Reading the interface between a minibinder and an acyl carrier protein

A methionine sits near the start of a helix on the target, an acyl carrier protein from Steroidobacteraceae. Aspartates cluster to one side of it, while a leucine and an isoleucine lie farther along the helix. The binder was a three-helix protein of 64 residues.

Target sequence: MNTPTIEQQILNAFLQVAPDVDPAKLKPEIPFRDQFDFDSMDTLNFAIGLHQQFGIDVPETQYRELASLAKTAAFVRSALQQDGKRSTGPAAT

Starting binder sequence: SSEIQREALSLYREAKTNPEKRERYAGLFQDFRLLFDEIAHAPAEVREEAFEAFKAFLEKLIAQ

Structure prediction before any mutation:
Amino acid sequence: MNTPTIEQQILNAFLQVAPDVDPAKLKPEIPFRDQFDFDSMDTLNFAIGLHQQFGIDVPETQYRELASLAKTAAFVRSALQQDGKRSTGPAAT
Amino acid sequence: SSEIQREALSLYREAKTNPEKRERYAGLFQDFRLLFDEIAHAPAEVREEAFEAFKAFLEKLIAQ
Repeated sequence: MNTPTIEQQILNAFLQVAPDVDPAKLKPEIPFRDQFDFDSMDTLNFAIGLHQQFGIDVPETQYRELASLAKTAAFVRSALQQDGKRSTGPAAT
Repeated sequence: SSEIQREALSLYREAKTNPEKRERYAGLFQDFRLLFDEIAHAPAEVREEAFEAFKAFLEKLIAQ
């Protein structure tokens, strides 16, 4: 069984917030609020969902990075890369 | 808890996207959006209590 892509997982998290949205109508590069009724309360729910799905923290100051599917994918990839680096600090040597 | 927040926020979307509830309670949903910024900057305990009350109200509103 194939593992879903990050994009598929993000879309799934979005649809849990907005089950009324037809995924075939979602345009990845367009902000959610320009395509659907999607306000700041929906964005908070989405940020919590991303935390549950990926284990990443999304501070409120970065909610603008979740404005579209494409931006969210870039944010999640970046956050997972930093999380995977472990907190080792600069190389001491 | 994040589960209380998610449940409340999901009920909020369910209500605002229901045509009957949206039309009947449009002013209330506007008020919720305006108060959201204040709640988002409140201490965590205050936010949790606010979302618990919000969830309870939305459950009653949807059940009508």

All structures and binding effects were evaluated by computation, and none was measured. Every substitution was made in the binder, and each design was compared with the parent sequence, the best one up to that point.

The first design put isoleucine in place of Arg6, arginine in place of Lys16 and histidine in place of Phe36. Arg6 had hydrogen-bonded to target Asn45 and Gln52, Lys16 had formed salt bridges with target Asp37, Asp39 and Asp42, and Phe36 had rested on target Ser40, Met41 and Leu44. Judged against the parent sequence, the predicted hold was far looser. No reliable placement emerged, so new contacts could not be read, but isoleucine's side chain cannot supply arginine's hydrogen bonds.

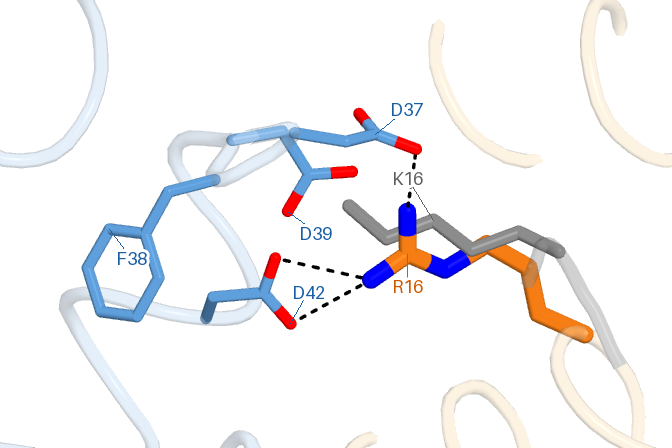
Arginine in place of Lys16 near target Asp37, Asp39 and Asp42, with the old side chain gray, the new one orange and target residues blue. Throughout, dashed lines are the polar contacts of just the one model drawn; a bond that most other predictions lack is treated as absent in the text.

Next came isoleucine in place of Gln5, which lay against target Ile48, and arginine in place of Leu9, which nestled among target Met41, Leu44 and Asn45. Once these were introduced, the modelled interaction weakened sharply. The binder's position became uncertain, plausibly because a charge had entered a largely hydrophobic patch.

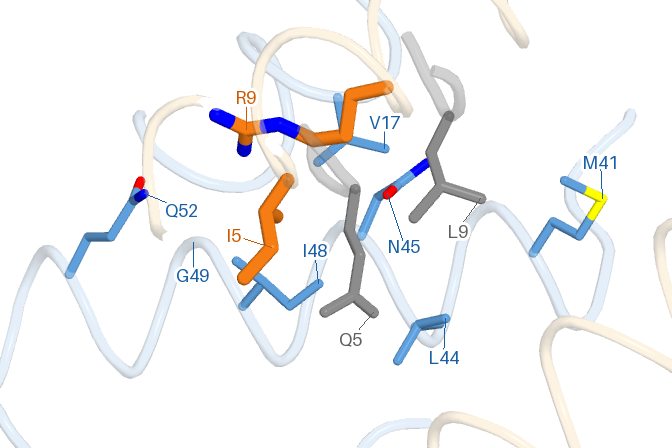
Arginine in place of Leu9 and isoleucine in place of Gln5, with target Met41, Leu44, Asn45 and Ile48.

Another design had tyrosine in place of Leu9, beside target Met41, and glutamine in place of Arg13, which had touched target Ala18, paired with Asp20 and Asp42, and hydrogen-bonded to the Asp37 backbone. According to the structural model, binding decreased greatly, leaving no trustworthy arrangement. Crowding by the ring or the loss of salt bridges could have been responsible.

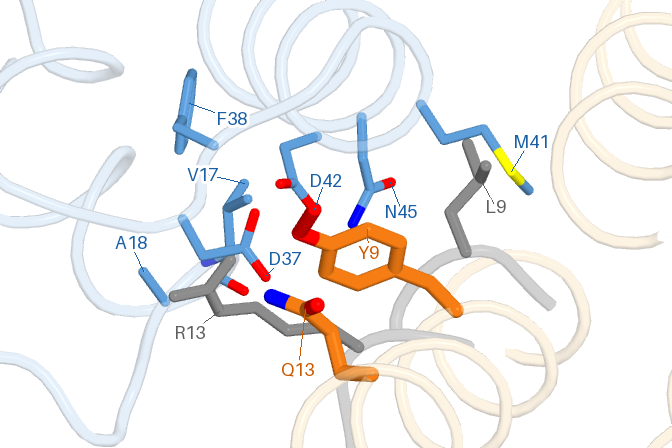
Tyrosine in place of Leu9 and glutamine in place of Arg13, with target Ala18, Met41 and Asp42.

Phenylalanine in place of Ser2, which only grazed target Ile48 and Gln52, was paired with glutamine in place of Leu9, the neighbor of target Met41 and Leu44. The predicted grip was much looser than the parent's, and the docking was unresolved. A polar amide probably suited that greasy patch poorly.

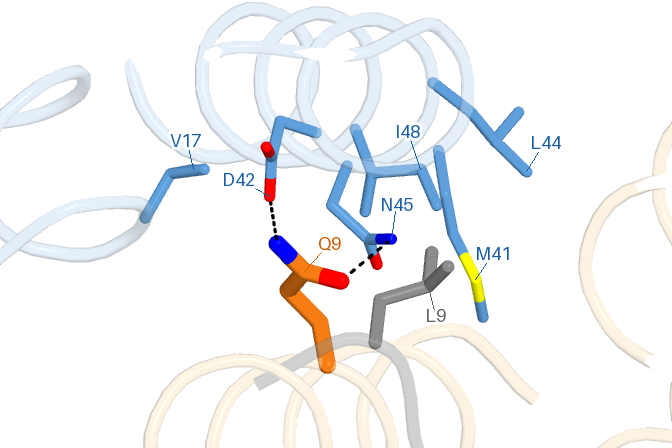
Glutamine in place of Leu9, with target Met41, Leu44 and Asn45.

Proline in place of Ser10 came with phenylalanine in place of Tyr12 and tyrosine in place of Phe36. Ser10 had hydrogen-bonded to target Asn45 and Tyr12 to target Asp39, and both rings had touched target Met41. With these introduced, the computed interaction weakened greatly, and no dependable complex formed. Proline may have disrupted the first helix, and phenylalanine lacks the hydroxyl that can bond to an aspartate.

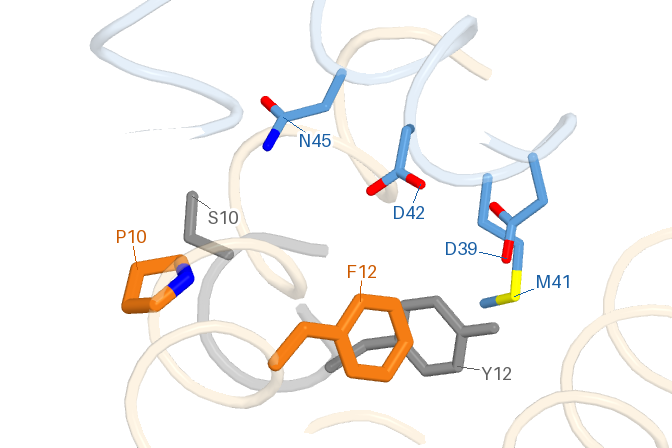
Phenylalanine in place of Tyr12 and proline in place of Ser10, overlaid on the parent pose near target Asp39, Met41 and Asn45.

The next design used methionine in place of Arg6 and leucine in place of Ser10, both hydrogen-bond partners of target Asn45, plus lysine in place of Arg33, which leaned on target Asp39. The model predicted a steep decrease in binding and could not place the binder with confidence. Surrounding the asparagine with nonpolar groups may have left its amide unsatisfied.

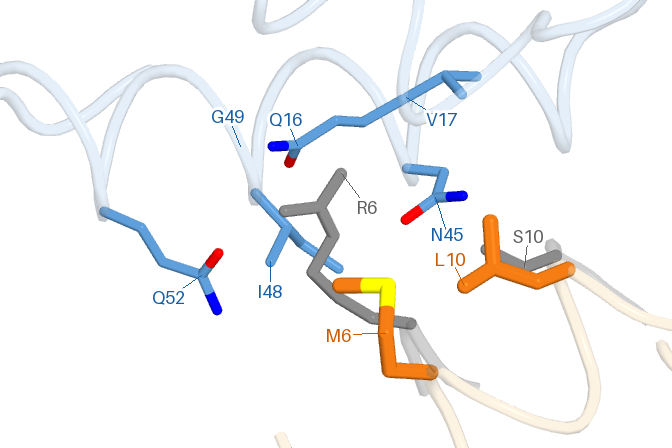
Methionine in place of Arg6 and leucine in place of Ser10, with target Asn45, Ile48 and Gln52.

Leucine in place of Arg6, isoleucine in place of Tyr12 and phenylalanine in place of Arg33 followed. The first old residue had bonded to target Asn45 and Gln52, and the other two had met target Asp39. The modelled hold was far looser, with no settled orientation. Three hydrophobic side chains likely made poor partners for these polar residues.

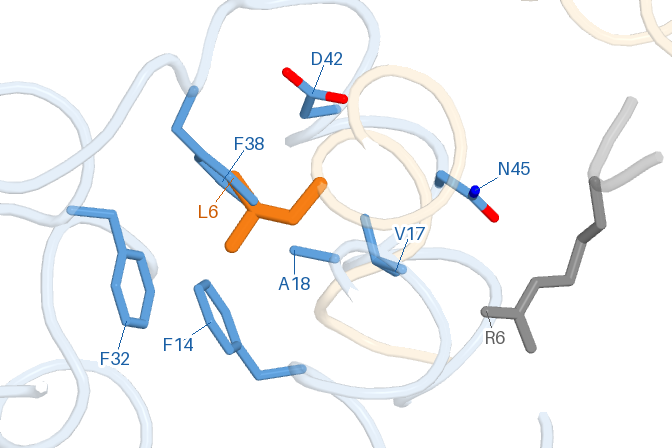
Leucine in place of Arg6, overlaid on the parent pose near target Val17, Asp42 and Asn45.

Alanine in place of Arg6, which had reached target Asn45, Ile48 and Gln52, was combined with phenylalanine in place of Tyr12 and tyrosine in place of Phe36, both neighbors of target Met41. The predicted interaction weakened severely, and its geometry was unreliable. The same ring exchanges had now fared badly without proline, although losing the arginine could also explain this result.

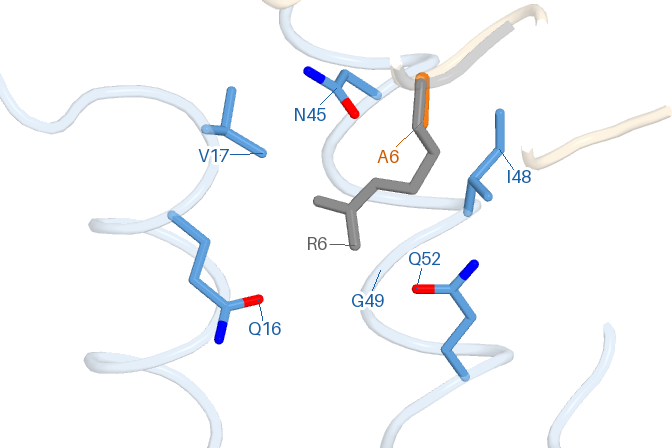
Alanine in place of Arg6, overlaid on the parent pose near target Asn45, Ile48 and Gln52.

One design carried lysine in place of Arg13, the partner of target Asp20 and Asp42, and leucine in place of Phe54, which touched target Met41 from the third helix. According to the model, binding fell a long way, and no credible pose remained. Charge alone may not have sufficed, since arginine's guanidinium can bridge more partners than lysine's amine. The smaller leucine might equally have loosened the packing.

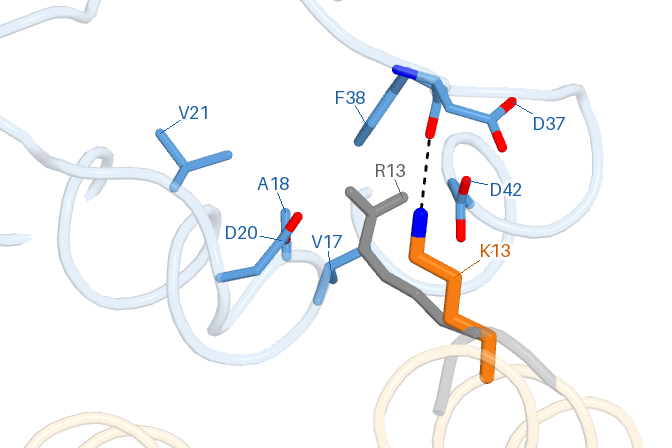
Lysine in place of Arg13, with target Ala18, Asp20, Asp37 and Asp42.

Isoleucine in place of Leu9, over target Met41 and Leu44, accompanied glutamate in place of Tyr12, which bonded to target Asp39. Against the parent sequence, the expected hold was much looser, and the fit could not be established. Glutamate would probably be repelled by the aspartates, and isoleucine's early branch may have fitted differently from leucine.

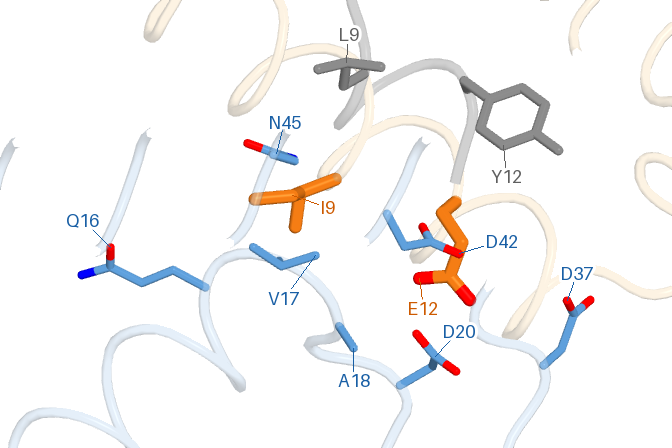
Isoleucine in place of Leu9 and glutamate in place of Tyr12, overlaid on the parent pose near target Asp37, Asp42 and Asn45.

Arginine in place of Lys16, amid the target's aspartates, was then tried with lysine in place of Arg33, beside target Asp39. Once both were introduced, the modelled interaction weakened. Arg16 kept the salt bridges to target Asp37, Asp39 and Asp42 and bonded to the Asp37 backbone, but Lys33 merely brushed target Asp39, Ser40 and Met41. Binder Tyr12, Thr17 and Phe54 lost their packing against target Asp39, Asp20 and Met41, respectively. Preserving the charges apparently did not preserve the close fit.

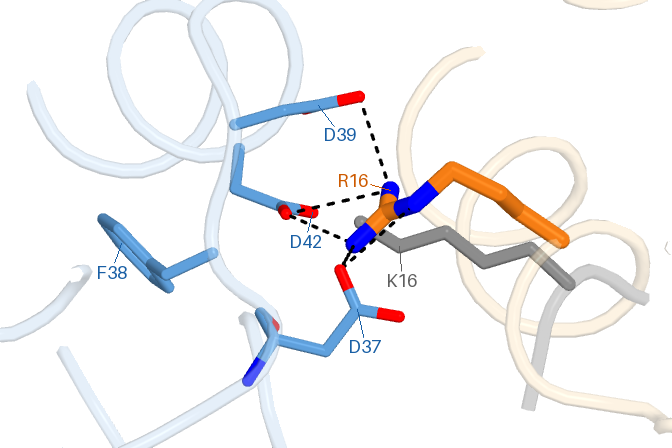
Arginine in place of Lys16, with target Asp37, Phe38, Asp39 and Asp42.

Arginine in place of Leu9 returned, now with tyrosine in place of Phe36; both old residues had covered target Met41 and Leu44. The structural model showed a large decrease in binding and gave no dependable placement. Both changes added polarity where water was probably excluded.

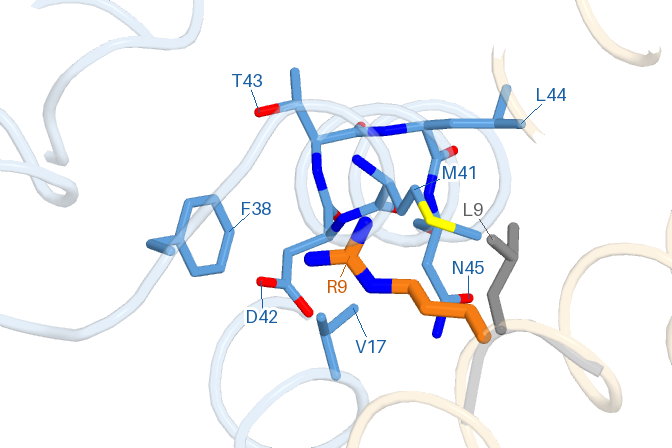
Arginine in place of Leu9, overlaid on the parent pose near target Met41, Leu44 and Asn45.

The following design had phenylalanine in place of Lys16, tyrosine in place of Arg33 and lysine in place of Ala40. Lys16 and Arg33 had faced target Asp39, whereas Ala40 had no lasting contact. The predicted hold was far looser, and the binder's location was unclear. Taking two positive charges away from the acidic loop was a likely cause.

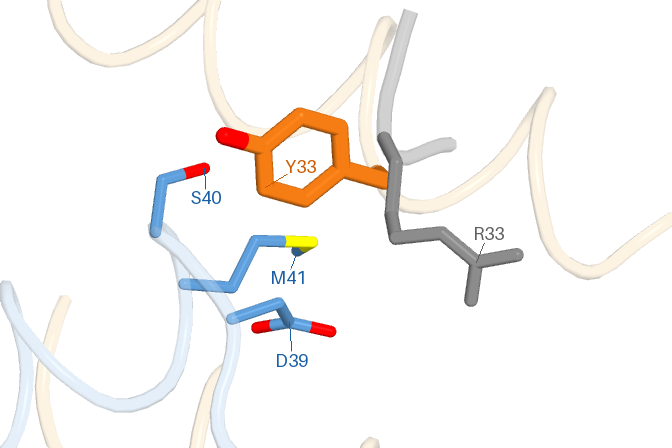
Tyrosine in place of Arg33, overlaid on the parent pose near target Asp39, Ser40 and Met41.

Serine in place of Gln5, tyrosine in place of Ser10 and isoleucine in place of Tyr12 altered residues that had met target Ile48, Asn45 and Asp39, respectively. With them, the computed interaction weakened drastically, and no contacts could be trusted. Lost hydrogen bonding or the extra bulk at position 10 may have contributed.

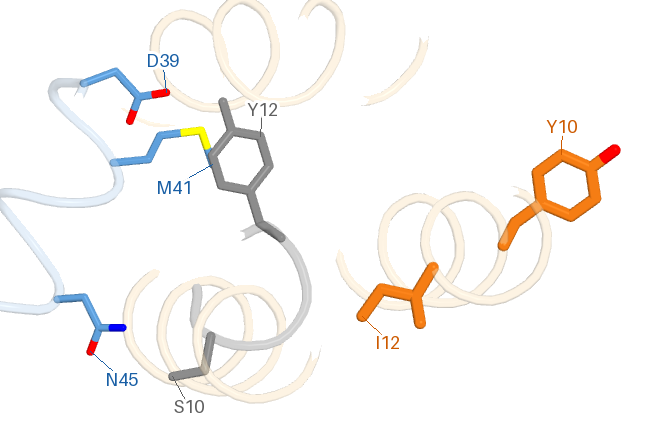
Isoleucine in place of Tyr12 and tyrosine in place of Ser10, overlaid on the parent pose near target Asp39, Met41 and Asn45.

Glycine in place of Leu9 and leucine in place of Phe54, both contacts of target Met41, were joined by aspartate in place of Lys16, the partner of three target aspartates. The model predicted far less binding, with no convincing complex. Glycine presumably left a cavity, while aspartate turned attraction into repulsion.

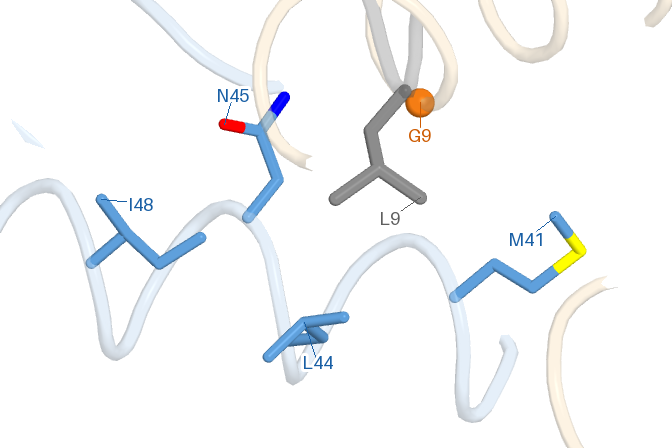
Glycine in place of Leu9, overlaid on the parent pose near target Met41, Leu44, Asn45 and Ile48.

Methionine in place of Gln5, against target Ile48, came with arginine in place of Ala26 and glutamate in place of Lys60, neither of which had steadily touched the target. The modelled hold was much looser than the parent's, and the pose was uncertain. The contacts did not explain this.

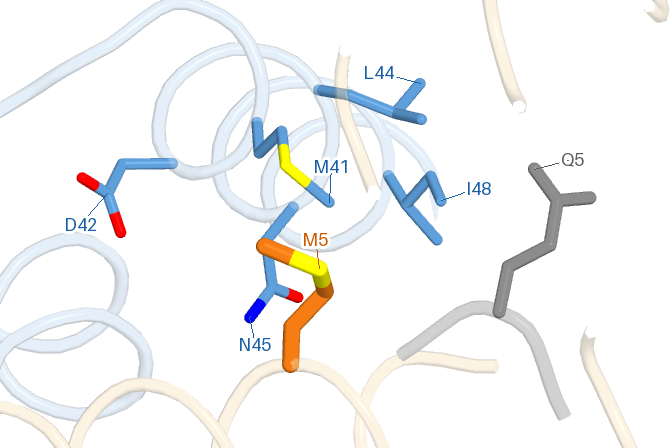
Methionine in place of Gln5, overlaid on the parent pose near target Leu44, Asn45 and Ile48.

Leucine in place of Tyr12 and asparagine in place of Lys16 changed two residues that had engaged target Asp39. Once they were introduced, the predicted interaction weakened greatly, without a reliable binding mode. The acidic loop had probably lost both a hydroxyl partner and a countercharge.

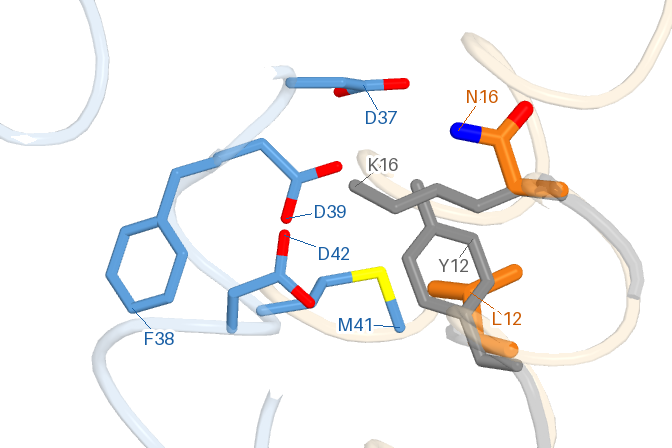
Asparagine in place of Lys16 and leucine in place of Tyr12, overlaid on the parent pose near target Asp37, Asp39 and Asp42.

Methionine in place of Gln5, beside target Ile48, was next paired with lysine in place of the binder's Asp37, which had no steady target contact. According to the structural model, binding increased, and this design became the parent sequence. Met5 rested on target Ile48, and Lys37 just skimmed target Glu60. Binder Arg33 gained a salt bridge to target Asp39, while Thr17 drew away from target Asp20. A more positive binder plausibly suited the acidic target, and methionine is a natural partner for isoleucine. Neither could be credited alone, particularly as Met5 had also appeared in a much poorer design.

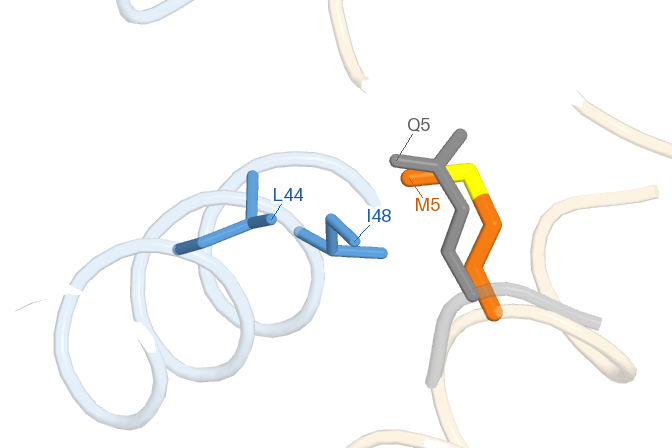
Methionine in place of Gln5, with target Leu44 and Ile48.

On that parent came alanine in place of Leu11, lysine in place of Glu14 and leucine in place of Ala15, all first-helix positions without persistent target contacts. Judged against the parent sequence, the predicted hold was firmer, and all three were kept. The new residues also stayed clear of the target. Binder Arg22 gained a salt bridge to target Asp37, while Ser10 lost its bond to target Asn45 and Arg33 let go of target Asp39. The effect was presumably indirect, through added positive charge or altered helix packing.

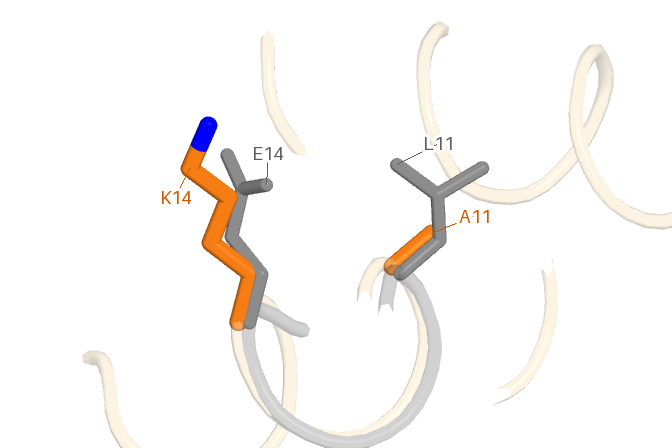
Alanine in place of Leu11 and lysine in place of Glu14, with no target residue close enough to be drawn.

That design was the best overall, carrying Met5, Ala11, Lys14, Leu15 and Lys37. Its interface was modelled with confidence, and its predicted binding was far better than the starting binder's.

Final binder sequence: SSEIMREALSAYRKLKTNPEKRERYAGLFQDFRLLFKEIAHAPAEVREEAFEAFKAFLEKLIAQ

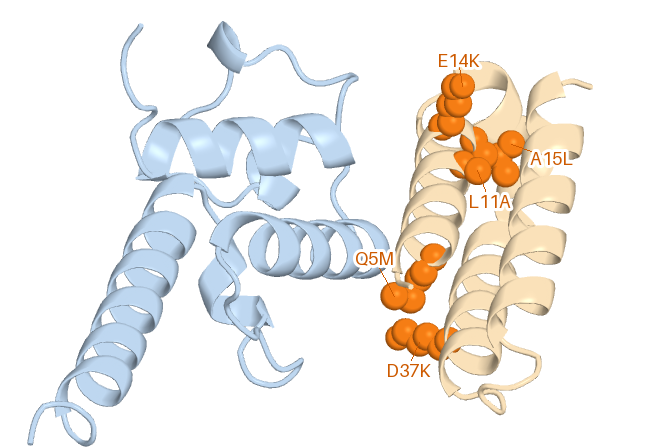
The whole final complex, with the target pale blue, the binder pale orange and side chains that differ from the start as orange spheres.

For this target, the predictions favor a hydrophobic center with well-matched polar edges, although substitutions always came in groups, so each position's preference is an inference. On the binder, they favor Leu9 and Phe36 over target Met41 and Leu44, with Tyr12 touching Met41 and hydrogen-bonding to target Asp39. They favor positive side chains facing the target's acidic cluster: Arg13 for Asp20 and Asp42, Lys16 for Asp37, Asp39 and Asp42, and Arg22 for Asp37. At the other edge, they favor binder Arg6 bonding to target Asn45 and Gln52, and accommodate Met5 against target Ile48.

The predictions argue against polar, bulky or missing side chains at binder position 9, against neutral or acidic replacements for Arg13 and Lys16, and against assuming that similar residues are interchangeable. Both computed gains left the central residues intact and exchanged an acidic residue outside the main interface for lysine.